Client: My target is a phosphoesterase from Desulfurobacteriaceae, possibly one domain of it: MKIAVVSDSHDNLSKIEEFAKIVNSEDIDLVIHCGDFVSPFSIKLLLSKLKCDFIGVFGNNDGEVAGLLKISGGLLEKTPIYKEIDGKRFAIMHEPFFVDSLSKSADFDYILYGHTHKLDTRVINGCQIINPGELCGYLTGKSTFVILDTFQRFVEVRVL

The starting design is a 64-residue minibinder: MEDLIKELKEILKSLSGDSFMVREARRMFKLILNGNYSDEQKERYLRFLIQAMKEEQEEERKNQ

The two are predicted to dock like this:
């Protein structure tokens, strides 16, 4: 299963469009967004463009939970969340709470987070940790996301 | 572009002025106009915002 992991889009509408175009042109089954969309209209734009399934979590700048839930059609959840996807155990969060402890627990195959705007693709105790960096590019000057393949267990950083 | 700006202003005036969606629409409107976007991008984003706010108008009508 191919999953695009993205975070911290911060209302960069052109990067949101570019990201969606790339995802739709490839065999991506699911987008996971690790938070900080900010505007309900950037969420709506992203969801209007994507052809694949979507999971998202609220970030620290996503403050109006009820309105954002409504516009997303209920696709945003409060962090952290724990899901089984393609037989793999995922922890998905925005702020990196207990990432080291969770990675060592042997309870998760993947830990996904955002917030720091910094790429992280470490493997600890067989657990793949992923921060996809920032989609917006405002802090680092690079707009990034990550493609992971749950079957082949590899990770690819993509730059926009 | 002038017609899209006029249309969006009219829609925003017709809605309850202090709702979350209206405040965010006004913020996004400014972000689009002042952003480092081409004229084509600005028109596309304004049309998208107009359509989203038309849907919000319909939701207000249903909640009478």
């Amino acid at each position: 299963m191919k999953i695009a992991v993205v975070s911290d889009s911060h209302d960069n509408l052109s990067k949101i469009e570019e990201f969606a175009k790339i995802v739709n042109s490839e065999d991506i089954d699911l987008v996971i967004h690790c938070g900080d969309f900010v505007s309900p209209f950037s969420i709506k734009l992203l969801l209007s463009k994507l052809k694949c399934d979507f999971i998202g979590v609220f970030g620290n700048n996503d403050g109006e939970v009820a309105g954002l839930l409504k516009i997303s059609g209920g696709l945003l959840e409060k962090t952290p969340i724990y899901k089984e996807i393609d037989g793999k155990r995922f922890a998905i969060m925005h702020e990196p709470f207990f990432v080291d402890s969770l990675s060592k627990s042997a309870d998760f195959d993947y830990i996904l987070y955002g917030h720091t705007h910094k790429l992280d693709t470490r493997v600890i105790n067989g657990c793949q940790i992923i921060n996809p960096g920032e989609l917006c590019g405002y802090l680092t000057g690079k707009s990034t996301f990550v493609i992971l393949d749950t079957f082949q267990r590899f990770v690819e950083v993509r730059v926009l | 572009m002038e017609d899209l700006i006029k249309e969006l202003k009219e829609i925003l005036k017709s809605l309850s002025g202090d709702s979350f969606m209206v405040r965010e629409a006004r913020r996004m409107f400014k972000l689009i106009l002042n952003g480092n976007y081409s004229d084509e991008q600005k028109e596309r984003y304004l049309r998208f915002l107009i359509q989203a706010m038309k849907e919000e108008q319909e939701e207000e009508r249903k909640n009478q």

How does it sit?

Consultant: Every structure and binding outcome here is computed, not measured. The binder's second and third helices surround the target's F41, which touches binder residues M21, E24, A25, M28, L49, A52 and M53. On one side, binder F20 lies against the target's P40, E64 and G67. On the other, binder Y45 meets the target's L13, S14 and E17. Binder R27, R44 and E55 form salt bridges to the target's D11, E17 and K44, respectively. This is our first parent sequence.

Client: Is F20L/E24K harmful or helpful? F20 covers the patch you describe, and E24 rests on the target's P40 and F41.

Consultant: Harmful, the prediction says. K24 keeps those contacts and adds the target's E64, but L20 touches only E64. Leucine may cover too little surface, though the charge reversal could also be responsible.

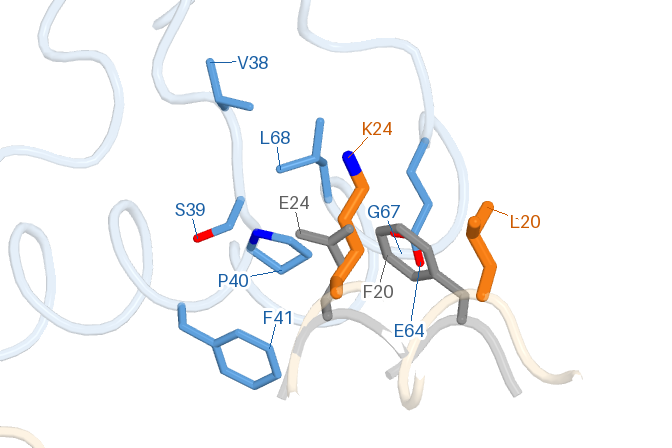
F20L/E24K near the target's P40, F41, E64 and G67, with old side chains in gray, new ones in orange and target residues in blue. Dashes in these pictures mark polar contacts in a single prediction; the text counts only contacts that most of the models share.

Client: Imagine a mutant differing only by F20W/R44L, replacing that same phenylalanine and the arginine paired with the target's E17. How would its affinity compare?

Consultant: Lower than the parent's, as modelled. W20 also reaches the target's L68, but L44 only grazes E17, and binder E24 loses the target's F41. The missing salt bridge is a plausible cause, although the substitutions aren't separated.

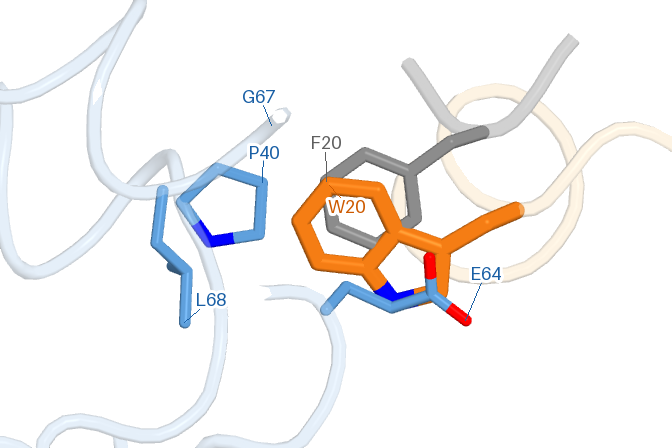
F20W beside the target's P40, E64, G67 and L68.

Client: Could you help me understand how A52T affects recognition? The alanine sits in the third helix, against the target's F41 and K44.

Consultant: Predicted recognition improves, so this becomes the parent sequence. T52 packs against K44, and in later models against F41 too. No new partner explains the result; perhaps the slightly larger side chain fits more snugly along the lysine's hydrocarbon stem.

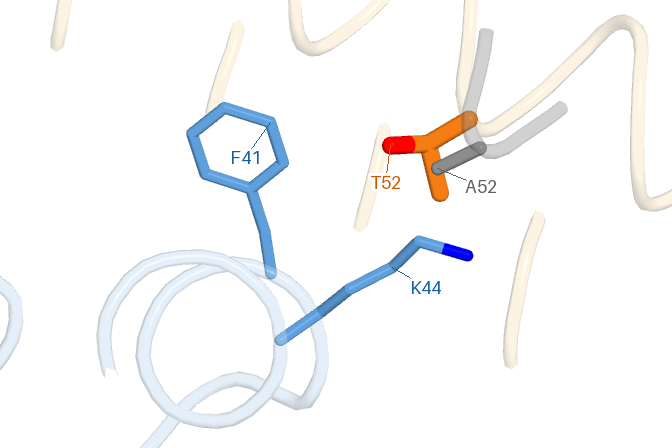
A52T beside the target's F41 and K44.

Client: In which direction does binding move with Y37R/E55D? Y37, in a loop, leans on the target's S14, and E55 pairs with its K44.

Consultant: Sharply downward, in the prediction. R37 merely brushes the target's D11, and D55 scarcely reaches K44. Aspartate keeps the charge but is one carbon shorter, so reach may matter, as may the missing aromatic ring.

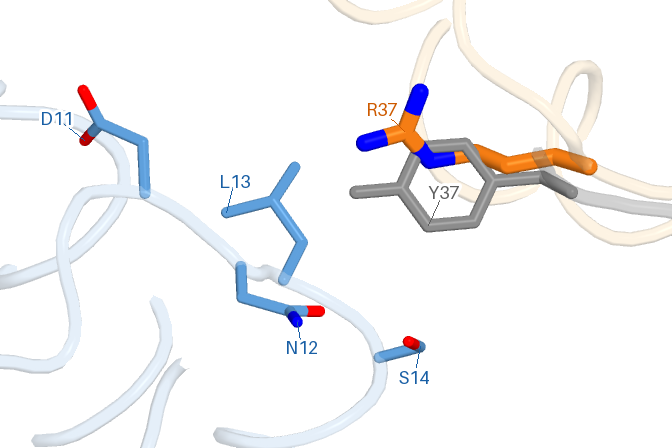
Y37R near the target's D11, N12, L13 and S14.

Client: Does F20Y/Y45E gain or lose affinity? In this parent F20 also touches the target's L68. Y45 packs against its L13 and E17, and hydrogen-bonds to E17 and the S14 backbone.

Consultant: It loses a great deal of predicted affinity. Y20 gives up L68. E45 keeps L13 and the backbone bond but loses E17, while binder I32 comes off L13. An acid probably suits E17 poorly as a neighbour, though the tyrosine at 20 could contribute.

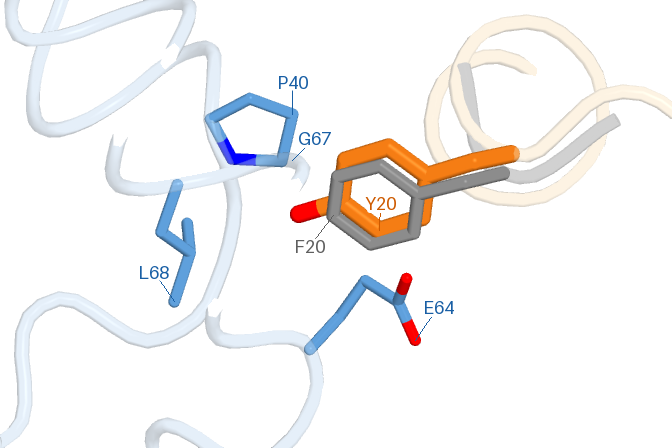
F20Y beside the target's P40, E64, G67 and L68.

Client: Say we engineer in F20K/T52W, changing the ring over the target's P40 and the threonine against its K44. Gain, loss or no real change?

Consultant: A large predicted loss. The mutant has no reliable docked structure, so there are no contacts to interpret. Lysine might replace the flat ring poorly, and tryptophan might not fit where threonine does.

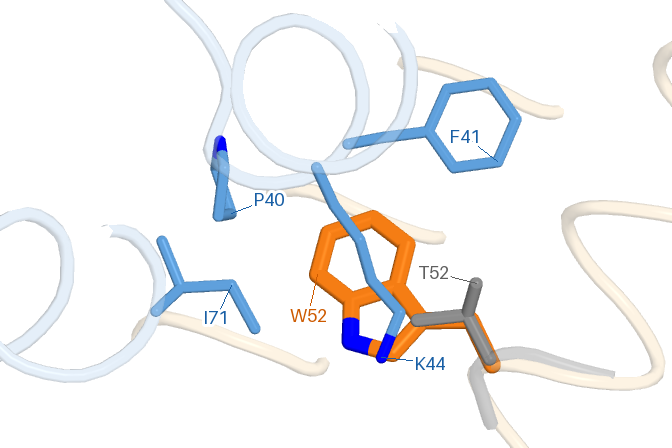
T52W, laid onto the earlier design's pose, near the target's P40, F41, K44 and I71.

Client: Is R23K/E55Q helpful or harmful? In this parent, R23 has a salt bridge to the target's E64, and E55 has its own to K44.

Consultant: Very harmful, by the calculation. K23 finds no lasting partner, and Q55 offers K44 only a hydrogen bond. Binder F48 also loses a contact with the target's F41. A new bridge from binder E56 to target K70 apparently cannot make up for the two original ones.

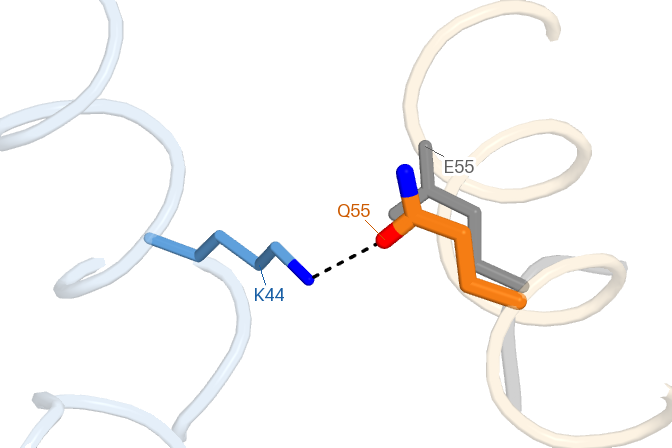
E55Q beside the target's K44.

Client: Picture the parent with just T52D/E55W, replacing two residues that contact the target's K44. How would affinity compare?

Consultant: It is expected to be far lower, and the placement is too uncertain to read. Tryptophan cannot form a salt bridge, and aspartate would bring charge close to the target's hydrophobic F41. Either might be the trouble.

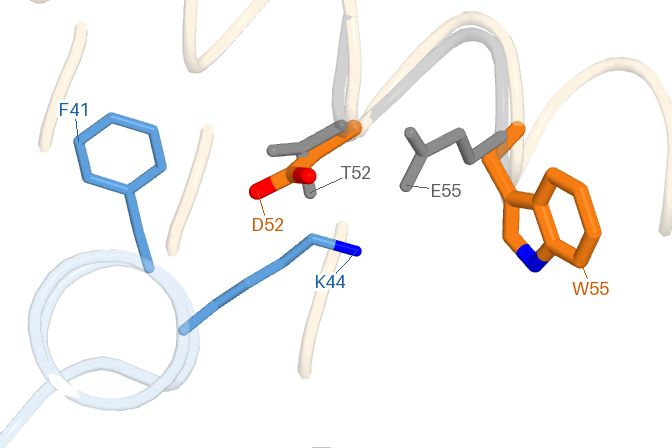
T52D/E55W, laid onto the earlier design's pose, beside the target's F41 and K44.

Client: What would S19R/L31Q do to recognition? S19, in a loop, has no consistent contact, and L31, in the second helix, just grazes the target's D11.

Consultant: Modelled recognition improves, and both substitutions join the parent sequence. Q31 hydrogen-bonds to the D11 backbone, and binder Y37 now packs against the target's L13. An amide seems well suited to this polar edge. R19 makes no consistent contact, but an indirect contribution remains possible.

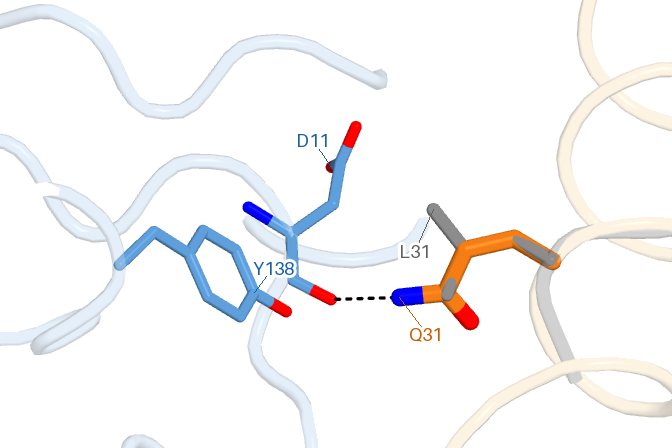
L31Q near the target's D11 and Y138.

Client: Which way does binding go with Q41E? The binder's Q41, in the third helix, lightly touches the target's S14.

Consultant: Neither way, as predicted, so the parent stays. E41 lies near the like-charged target E17, yet shows no clear cost. Perhaps water screens the repulsion at this peripheral position.

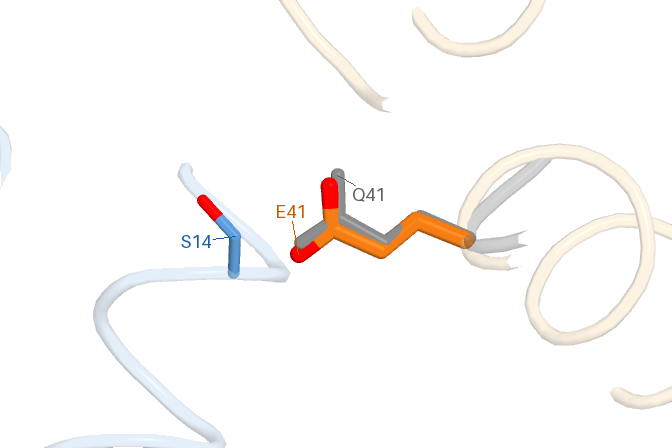
Q41E beside the target's S14.

Client: Tell me whether E24K/Y45F gains or loses affinity. E24 lies against the target's P40 and F41, while Y45 has its packing and hydrogen bonds around L13, S14 and E17.

Consultant: Computed affinity falls steeply, and no trustworthy binding arrangement emerges. Phenylalanine lacks tyrosine's hydrogen-bonding hydroxyl, but with a charge reversal alongside it, we cannot assign the loss to that.

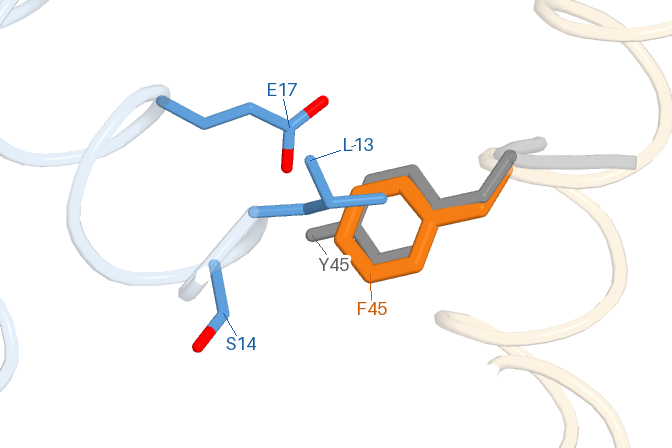
Y45F beside the target's L13, S14 and E17.

Client: Suppose we make E24K alone, at that spot against the target's P40 and F41. Gain, loss or no real change?

Consultant: A large loss in the model. K24 touches the target's S39 and F41 but leaves P40. Binder F20 loses target G67, and binder Q31 and Y37 lose hydrogen bonds to the target's backbone. Glutamate seems to help seat the whole binder, even without a salt bridge to the target. This substitution could account for both earlier setbacks that include it.

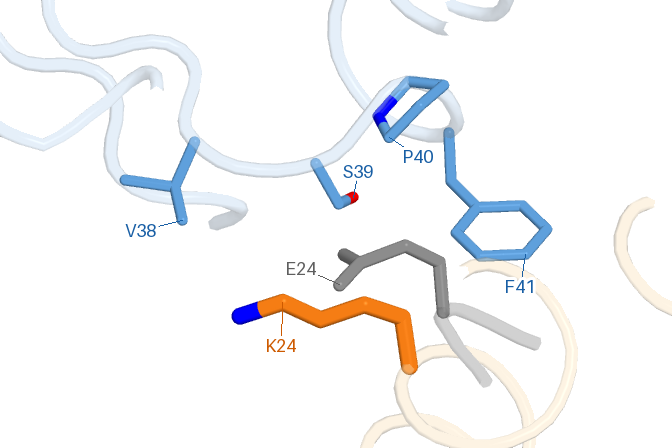
E24K near the target's V38, S39, P40 and F41.

Client: Does R27Q harm or help? R27 starts out paired with the target's D11, but in the current parent only brushes its V38.

Consultant: Neither, going by the prediction, and it isn't kept. Q27 has no persistent contact. The arginine apparently contributes little in this parent.

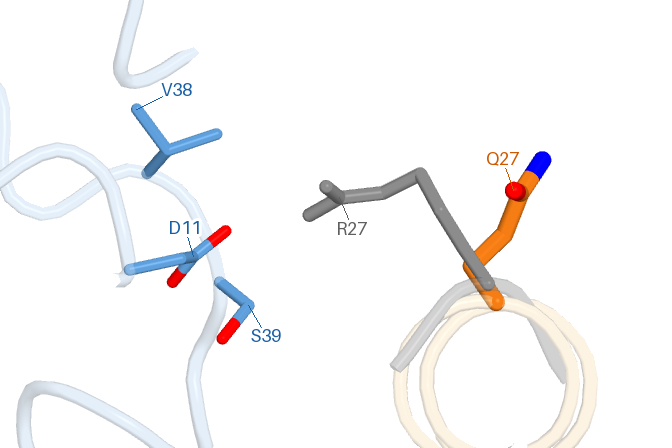
R27Q near the target's D11, V38 and S39.

Client: Imagine R27K/F48N instead. R27 has that faint contact with the target's V38, and F48 lies against its F41, K44 and L45. How would affinity compare?

Consultant: Far lower than the parent's, computationally. K27 holds no contact, N48 only skims the ring's former partners, and binder Y37 loses target L13. Since position 27 tolerates glutamine, I suspect F48N: a small polar side chain would cover this hydrophobic surface poorly.

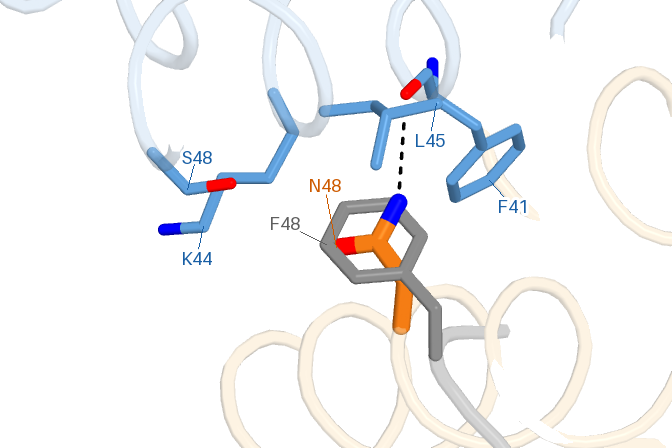
F48N beside the target's F41, K44, L45 and S48.

Client: I wonder how A25M affects recognition. That alanine, in the second helix, directly contacts the target's F41.

Consultant: Predicted recognition suffers. M25 still touches F41, and binder I32 gains it, but binder M21, E24 and T52 all lose it. Binder R19 also ends up near the like-charged target K70. The longer side chain seems to push its neighbours away from the ring.

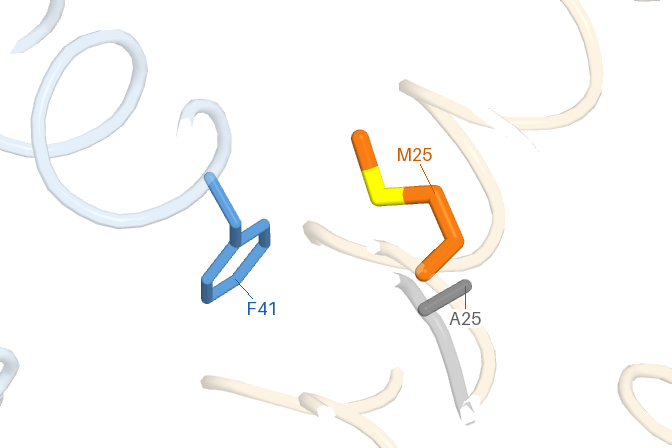
A25M beside the target's F41.

Client: For A25L/R27F, what is the direction of change? These replace the alanine against the target's F41 and the arginine grazing its V38.

Consultant: Steeply downward for predicted binding. F27 finds no stable partner. L25 touches F41, but binder M21 and E24 lose it, M21 moves toward the target's G67 and I71, and binder M28 leaves target L13. This resembles the methionine result and suggests crowding at 25, though F27 may add to it.

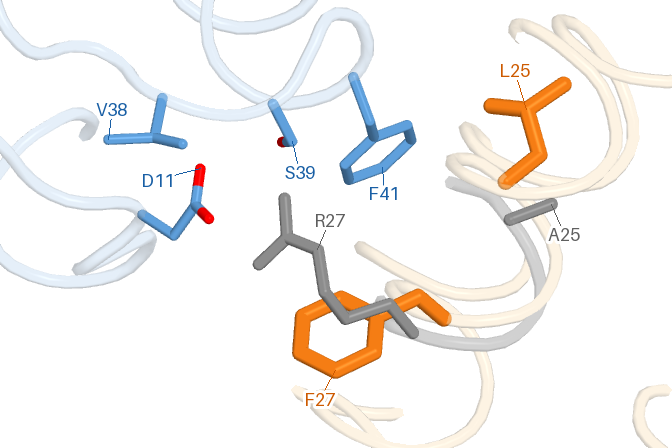
A25L/R27F near the target's D11, V38, S39 and F41.

Client: Does Q41E/L49I gain or lose affinity? The binder's Q41 grazes the target's S14, and L49 packs against the target's F41.

Consultant: It gains predicted affinity and becomes the parent sequence. E41 again sits near target E17, I49 keeps target F41, and binder M28 adds target S39. Q41E alone makes little difference, which points to L49I, although it isn't tried separately. Branching nearer the backbone may improve the fit without adding bulk.

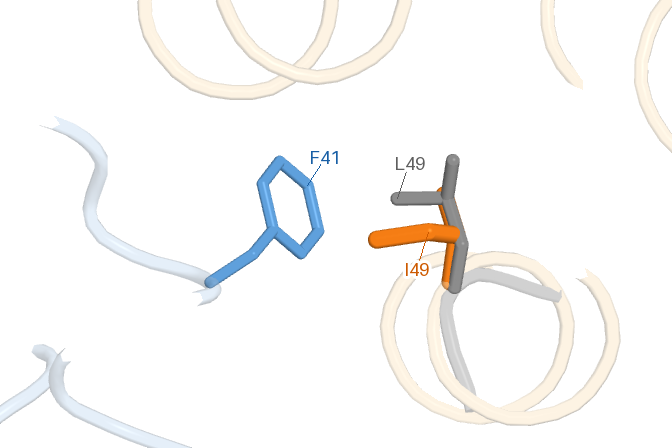
L49I beside the target's F41.

Client: Which design is best overall?

Consultant: That last mutant, carrying S19R/L31Q/Q41E/L49I/A52T. It is predicted to bind far better than the start, with a confidently modelled interface. Its sequence is: MEDLIKELKEILKSLSGDRFMVREARRMFKQILNGNYSDEEKERYLRFIIQTMKEEQEEERKNQ

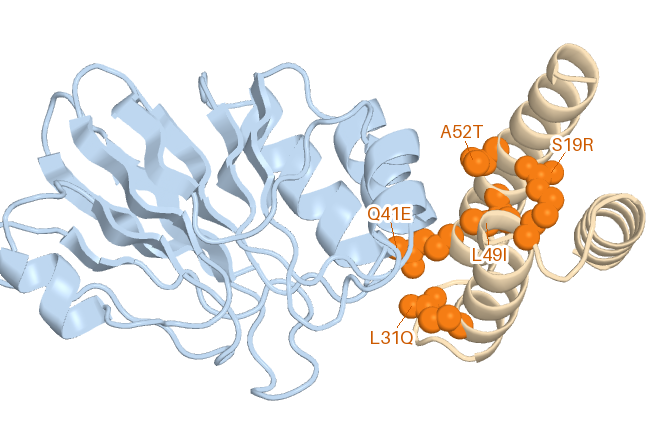
The final complex, with the target in pale blue, the binder in pale orange and side chains that differ from the start as orange spheres.

Client: So what does this target want from a binder?

Consultant: The predictions favor a close, mostly hydrophobic fit around the target's F41, built from binder M21, A25, M28, F48, I49, T52 and M53. They prefer a small residue at 25, threonine over alanine at 52, and probably isoleucine at 49 and an aromatic ring at 48. Glutamate is clearly preferred to lysine at 24.

On the flanks, the best design keeps F20 over the target's P40, and Y37 and Y45 around its L13 and S14, with Q31 bonding to the D11 backbone. Binder R23, R44 and E55 pair with target E64, E17 and K44. These positions change only in double mutants, so their individual importance is less certain. Binder positions 27 and 41 each tolerate a polar replacement.

The predictions argue against added bulk at 25 and lysine at 24 and, more tentatively, against tryptophan or aspartate at 52, removing the aromatic rings, or shortening or neutralising the side chains in those salt bridges.